Side-chain swaps in a minibinder against phosphoribosyl-ATP pyrophosphatase

The target, phosphoribosyl-ATP pyrophosphatase from Candidatus Portiera aleyrodidarum: MDKVLDKLFLILQNRKHSDHKKSYVSSLYKKGIKQILKKINEETNELIIAIKNFKENKYKDKFLRYEIIKETADLWFHTLICISFLDILHTEIVEELSKRLNISGFEEKNNRISF

The starting minibinder, 94 residues long: MGTLKDQLKFIRDEAKKIKKEDPKAAKQMLKFTKKIEKLKKETAHDPPEEVEKKVKKLAKEVQKNKDLSKLQKIYLPAELKKLWREHRFYDLLQ

Co-folded model of the target and the binder:
Amino acid sequence: MDKVLDKLFLILQNRKHSDHKKSYVSSLYKKGIKQILKKINEETNELIIAIKNFKENKYKDKFLRYEIIKETADLWFHTLICISFLDILHTEIVEELSKRLNISGFEEKNNRISF
Amino acid sequence: MGTLKDQLKFIRDEAKKIKKEDPKAAKQMLKFTKKIEKLKKETAHDPPEEVEKKVKKLAKEVQKNKDLSKLQKIYLPAELKKLWREHRFYDLLQ
């Protein structure tokens, strides 16, 4: 997980300096935040549709299940492009989630006082 | 590992399964798989925006088809999006 995410994010950062006519990611950086947000919205809607299609087939169709995985990856991909555009590191997102797990666990134990 | 390696082959196999019971739908599924393969060749060197435009156009043709079922109108556009994904990710490998 961490190796794949680190590798992907490094590639996404490097596309800030690539030829926007040959690279999808570079073209998004050139078009800017408005286009990046538009793509996030589109991939969110496509993920929602993929989930609804799987549900309508009573969670049985393996092709439709795999579509959810692909649409989720598309959404994650575009959110990573967005934070890279804003000079936010993917590790900052992981650290935020880690804080929530550790803080919730530590505070629950420490705040479990004798009543 | 439970993932499909070749969705286009899956769609062709589904067309074969229904050929006896719904030959019109089977014919249309195979016709569109050939159109998708042709589009893949035609767009191999196109810029990303041109690929997206052509993919969306063919997806609309699928949606308008009267012989395809609701499920088949999900399978074929998904394969078109796979083509578009491949263009998006191909440049990441270079």

The site was mostly helical. It included the target's acidic cluster of E43, E46, E71 and D74, the basic residues R15, K31, K39 and K70, and the aromatic rings of Y24, F63 and F77. The binder faced it mainly with helix 4, supported by helices 1 and 3. All structures, and all verdicts on whether a swap helped, hurt or left binding alone, were computed rather than measured. Each candidate was made from, and compared with, the best design so far, called the incumbent.

1. Y75R replaced a helix 4 tyrosine that hydrogen-bonded to target D61 and lay against target F63. The candidate was level with the incumbent by the score and was not kept. Arginine still met F63 but made no bond to D61, and the contacts of binder F10 with target F63 and binder A78 with target E67 disappeared. Its long chain and flat tip probably stood in for the ring.

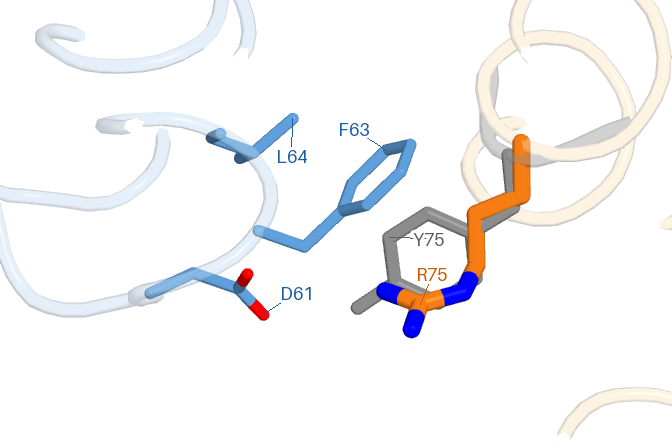
Y75R near target D61, F63 and L64, with the old side chain gray, the new one orange and target residues blue. Here and below, any dashes link polar atoms that lie close in one sampled model; only those that persist from model to model count as bonds in the text.

2. Y75I put isoleucine in place of the same tyrosine, beside target D61 and F63. By the score it was far inferior. No reliable bound arrangement emerged. Since arginine had been tolerated, the likely trouble was that a short, branched side chain could not reach across F63.

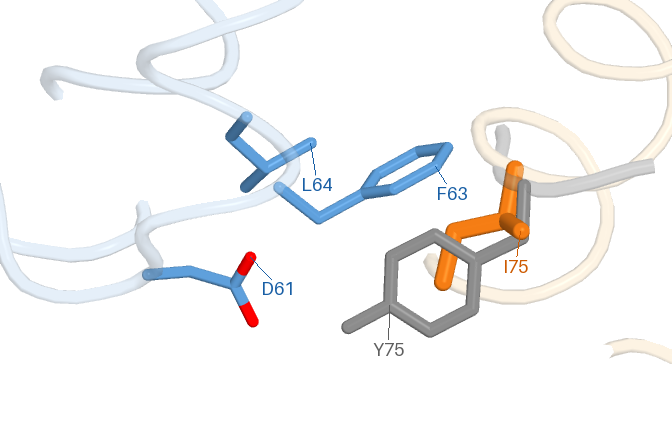
Y75I beside target D61, F63 and L64.

3. I74L shifted the branch point of a helix 4 side chain that rested on target N53. This candidate was inferior by the score, and its placement on the target was uncertain. The two residues have the same size and similar hydrophobicity, so shape probably mattered here.

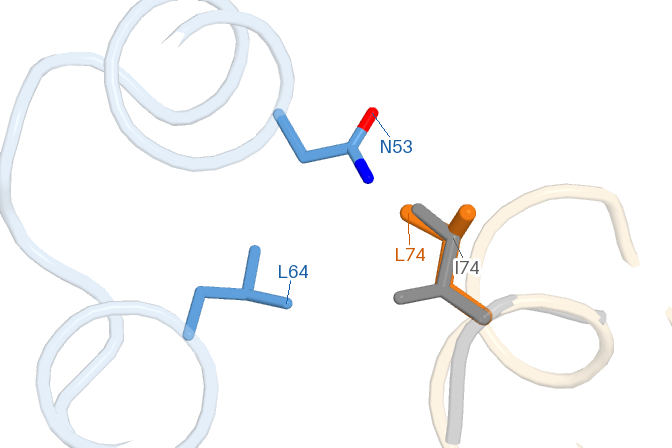
I74L with target N53 and L64.

4. L71N exchanged a helix 4 leucine that only grazed target D61 and L64 for a small amide. The result was inferior by the score, with no dependable model of the complex. Such faint contacts hardly explained the loss, though asparagine is a poor helix former and may have unsettled the binder itself.

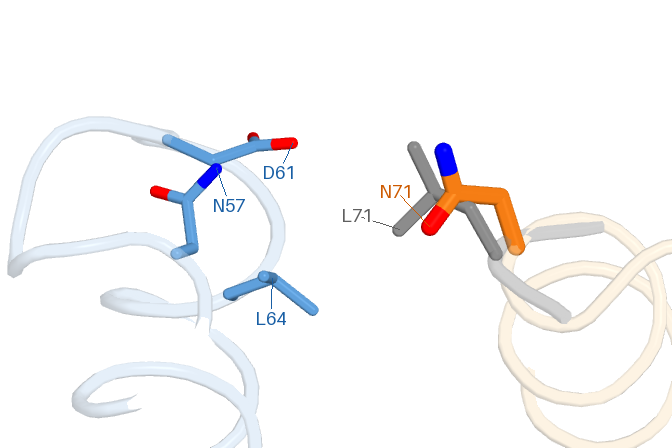
L71N near target N57, D61 and L64.

5. E52V removed a helix 3 glutamate that formed a salt bridge with target K39 while lying near the like-charged target E42. The score marked it as inferior. Its contacts could not be assigned with confidence, but the attraction to K39 had plausibly outweighed any repulsion from E42.

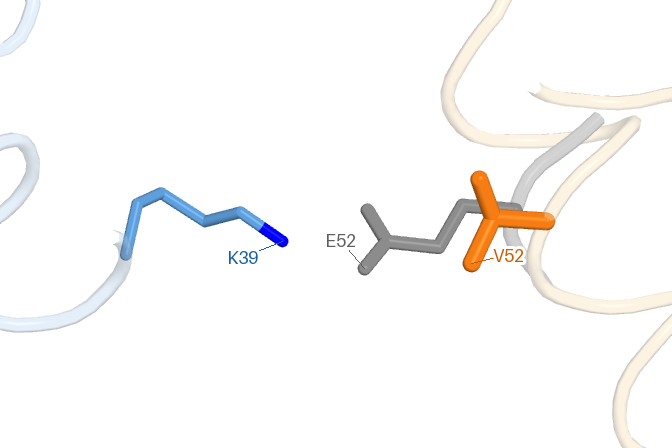
E52V next to target K39.

6. A78I enlarged a helix 4 alanine tucked against target F63 and E67. It proved inferior by the score, and the binder had no well-defined position on the target. The helix probably approached too closely here to admit a bulky, branched group.

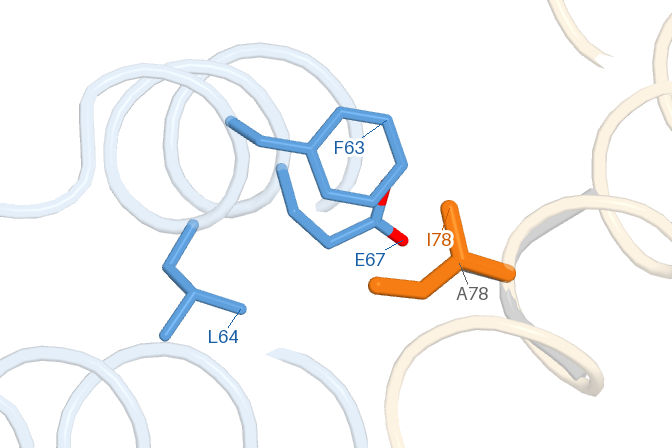
A78I among target F63, L64 and E67.

7. F89W widened a helix 4 ring that leaned on target F77. The candidate was superior by the score and became the incumbent. Tryptophan kept the F77 contact and also reached target L8, so the larger ring likely covered more of this hydrophobic patch.

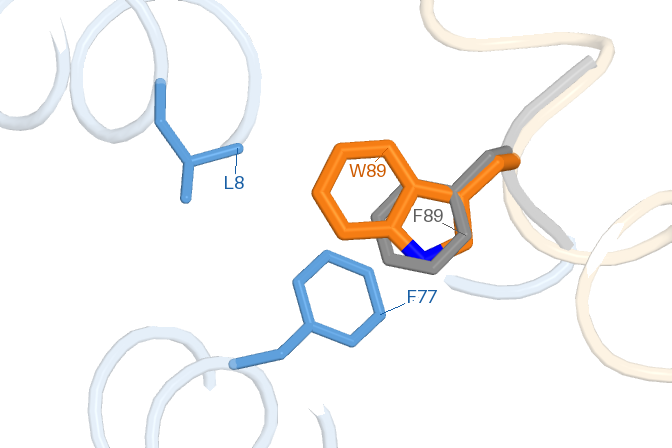
F89W with target L8 and F77.

8. P48W replaced a helix 3 proline that sat against target Y24. The score was essentially unchanged, and the proline stayed. Tryptophan preserved that contact and added a hydrogen bond to target S27, while binder K56 no longer lay near the like-charged target K39. The contacts did not explain why these apparent gains brought no benefit.

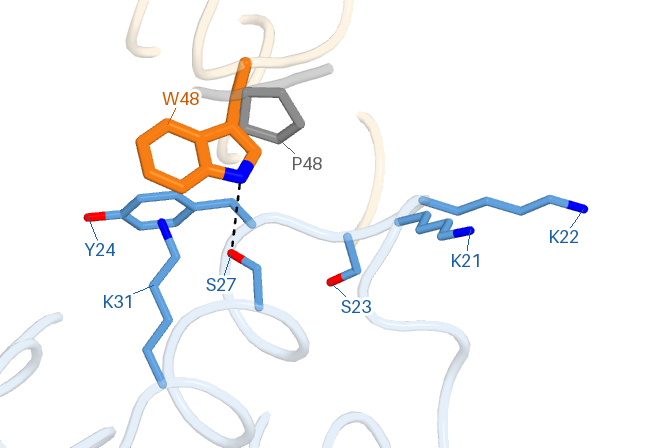
P48W near target K22, Y24, S27 and K31.

9. R85A cut back a helix 4 arginine that formed salt bridges with target E71 and D74 and lay along target K70, despite their shared charge. This swap was far inferior by the score and yielded no trustworthy complex. A methyl group could supply neither the reach nor the charge, and pairing with the acids had probably been worth much more than the repulsion cost.

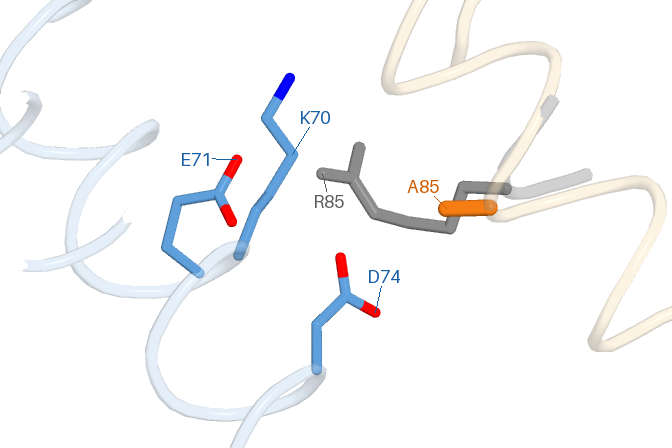
R85A facing target K70, E71 and D74.

10. Y75I was tried again, now alongside W89, removing the tyrosine's packing against target D61 and F63 and its hydrogen bond to D61. Once more it was far inferior by the score, and the binder could not be placed reliably. The added packing farther along helix 4 apparently could not compensate.

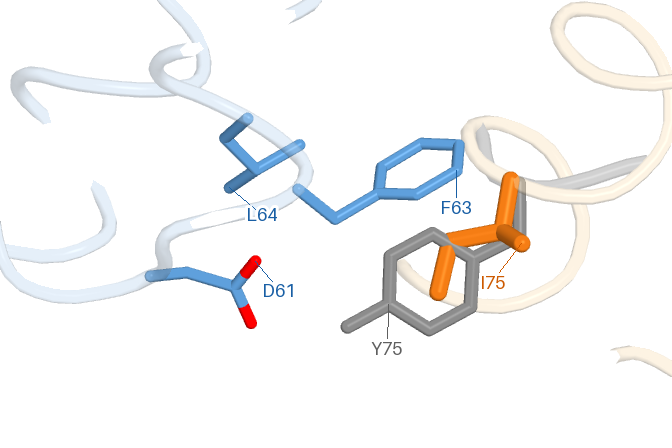
Y75I with target D61, F63 and L64.

11. W84F shrank a helix 4 aromatic residue that pressed against target Y24. By the score, the candidate was inferior. Phenylalanine made no lasting contact with the target, suggesting that the larger indole was needed to span the gap.

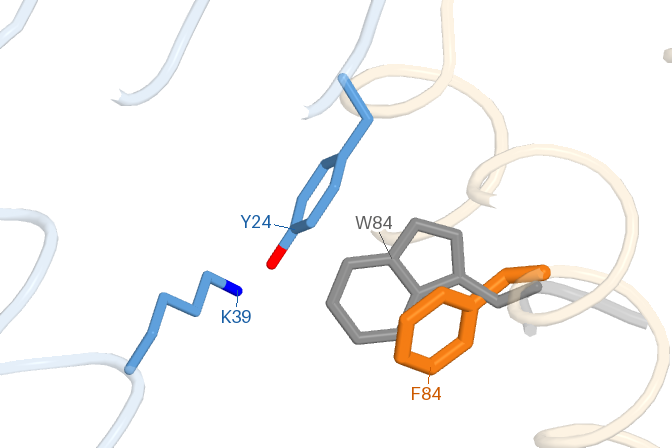
W84F near target Y24 and K39.

12. D91M replaced a helix 4 aspartate that held target R15 through a salt bridge and a backbone hydrogen bond, and also touched and hydrogen-bonded to target S23. It came out inferior by the score. Methionine lay against target K22 instead. Binder E49 gained a hydrogen bond to target S27, but binder R85 lost its packing against target D74 and binder R88 its bridge to target E43. A nonpolar contact was evidently a poor trade for the polar network.

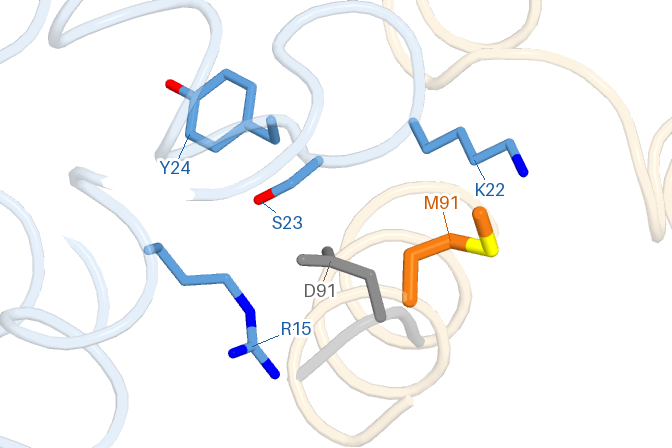
D91M among target R15, K22, S23 and Y24.

13. K82Q neutralized a helix 4 lysine that had no persistent partner on the target. The candidate was far superior by the score and took over as the incumbent. Glutamine hydrogen-bonded to target K70, which also gained a backbone hydrogen bond with binder G2. Binder K56 no longer sat near target K39, while the salt bridges from binder R88 to target E43 and binder D91 to target R15 lapsed. The likely benefit was that a hydrogen-bond acceptor had replaced a positive charge near the target's lysine.

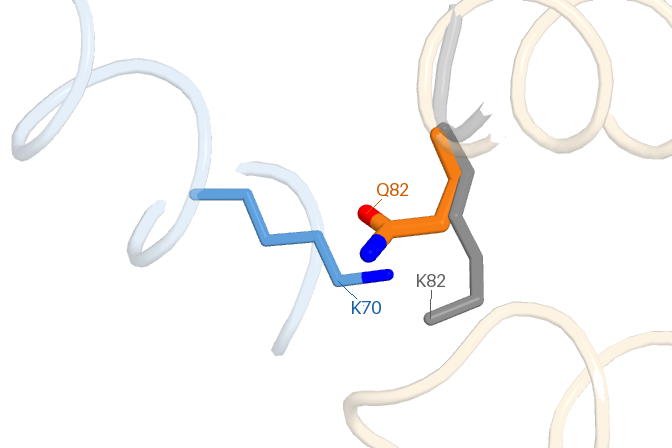
K82Q beside target K70.

14. K70S shortened the binder's own K70, a helix 4 residue paired with target E56. The score showed no real difference, and the lysine was retained. Serine had no stable target contact, while binder Y75 picked up packing against target L64. The lost salt bridge probably contributed little, as is common for ion pairs exposed to water.

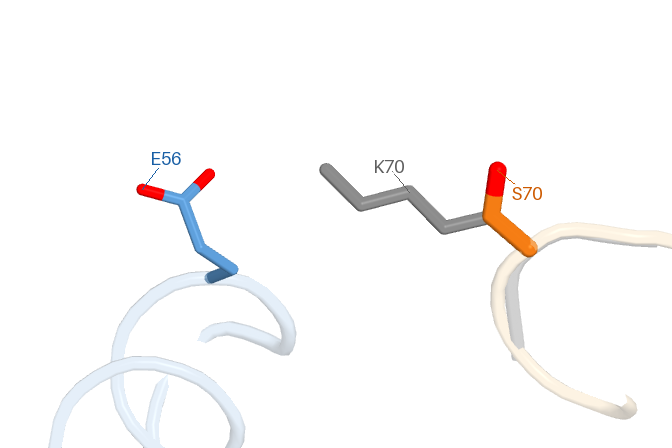
Binder K70S near target E56.

15. R88I replaced a helix 4 arginine that lay against and hydrogen-bonded to target Y24 and formed a salt bridge with target D74. Superior by the score, this candidate became the incumbent. Isoleucine retained only the packing with Y24. The arginine's polar bonds may not have repaid the cost of stripping water from its charge, making a neutral side chain the better fit.

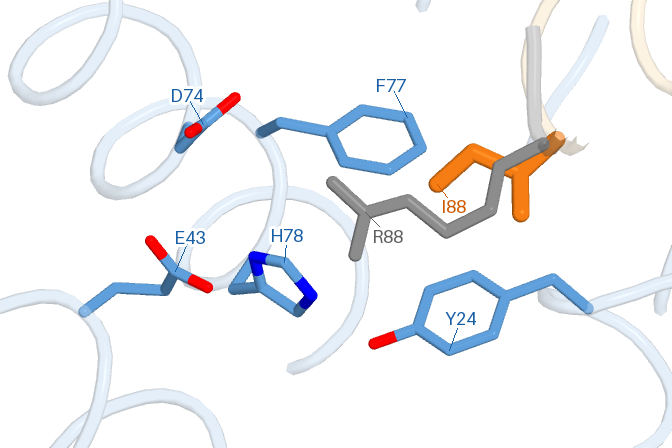
R88I among target Y24, E43, D74, F77 and H78.

16. E79S trimmed a helix 4 glutamate that rested against target F63. The swap was superior by the score and was carried forward. Serine only brushed F63, but binder M1 now settled against target K62 and Y66 and made a backbone hydrogen bond to target K70, while binder Q7 lost its bond to that lysine. The smaller, neutral residue may have made room for the binder's N-terminus.

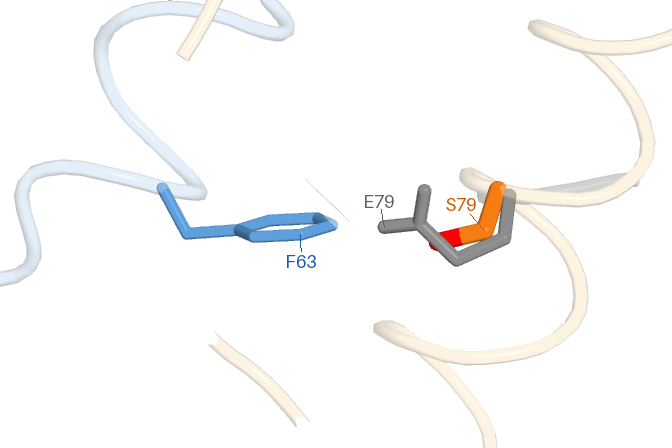
E79S next to target F63.

17. E49M exchanged a helix 3 glutamate, paired with target K31, for methionine. Candidate and incumbent were comparable by the score, so the glutamate remained. Methionine spread over target K21, S23, Y24 and S27. Binder I88 also reached target F77, and binder P48 left target K22. The new packing seemed roughly to offset the lost salt bridge.

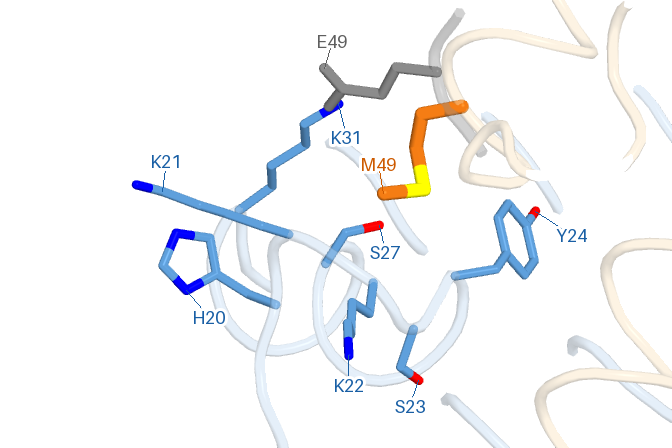
E49M near target K21, S23, Y24, S27 and K31.

18. P47A altered a binder loop proline that only skimmed target K21. The score hardly moved, and the swap was not adopted. Alanine made no consistent contact, as might be expected at a position on the fringe of the interface.

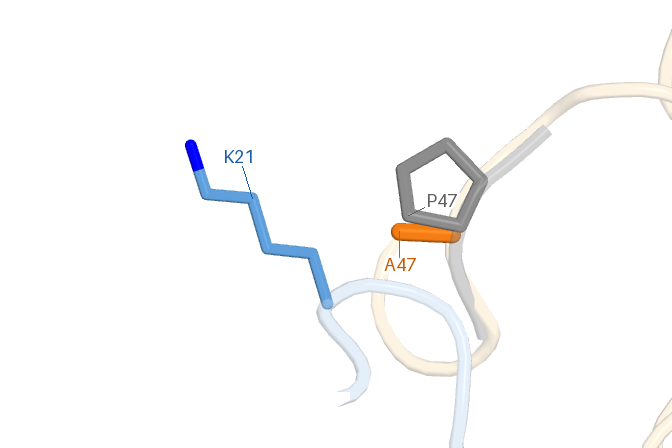
P47A beside target K21.

19. I88Y put an aromatic ring where the helix 4 isoleucine met target Y24. The two were about equal by the score, and isoleucine stayed. Tyrosine touched both Y24 and target F77, which suggested that this position accepted uncharged side chains of quite different shapes.

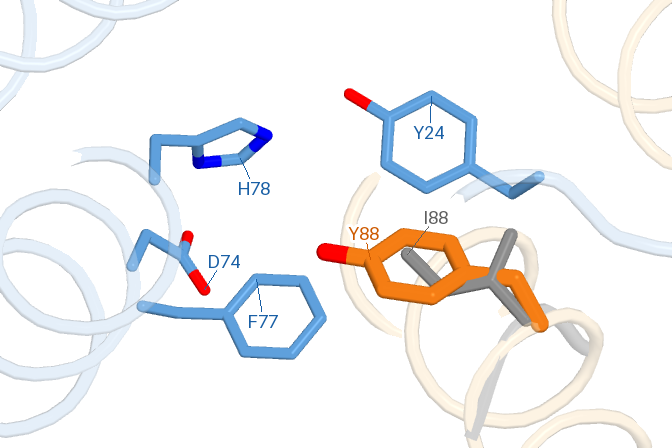
I88Y with target Y24, D74, F77 and H78.

The best design overall carried E79S/K82Q/R88I/F89W. It was far superior to the start by the score, and its interface was predicted with confidence.

Its sequence: MGTLKDQLKFIRDEAKKIKKEDPKAAKQMLKFTKKIEKLKKETAHDPPEEVEKKVKKLAKEVQKNKDLSKLQKIYLPASLKQLWREHIWYDLLQ

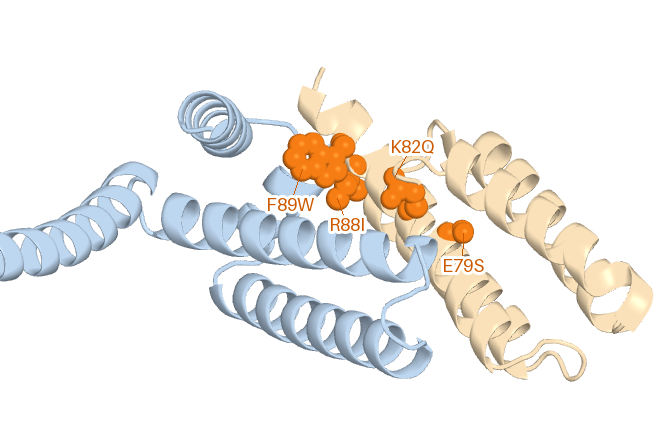
The whole final complex, with the target pale blue, the binder pale orange and the side chains that differ from the start as orange spheres.

The predictions favored a binder whose helix 4 carried most of the interface. Opposite the target's acidic cluster they favored the long, positive R85, with binder K81 bridging the same cluster, although it was never varied. Opposite target K39 and R15 they favored the binder's acids E52 and D91. Near target K70 they strongly preferred a neutral amide to lysine at binder position 82.

For packing, the predictions favored tryptophan at binder positions 84 and 89, against target Y24 and the target's L8 and F77 patch respectively, and an uncharged isoleucine or tyrosine at 88. Around target F63 they favored a long tyrosine or arginine at binder position 75 and small residues at 78 and 79, with binder L71 and I74 left intact. Binder positions 47, 48, 49 and 70 tolerated the swaps tried. The changes most to be avoided for predicted binding were isoleucine at 75 and alanine at 85, followed by such swaps as added bulk at 78, a smaller ring at 84 and nonpolar residues at 52 or 91.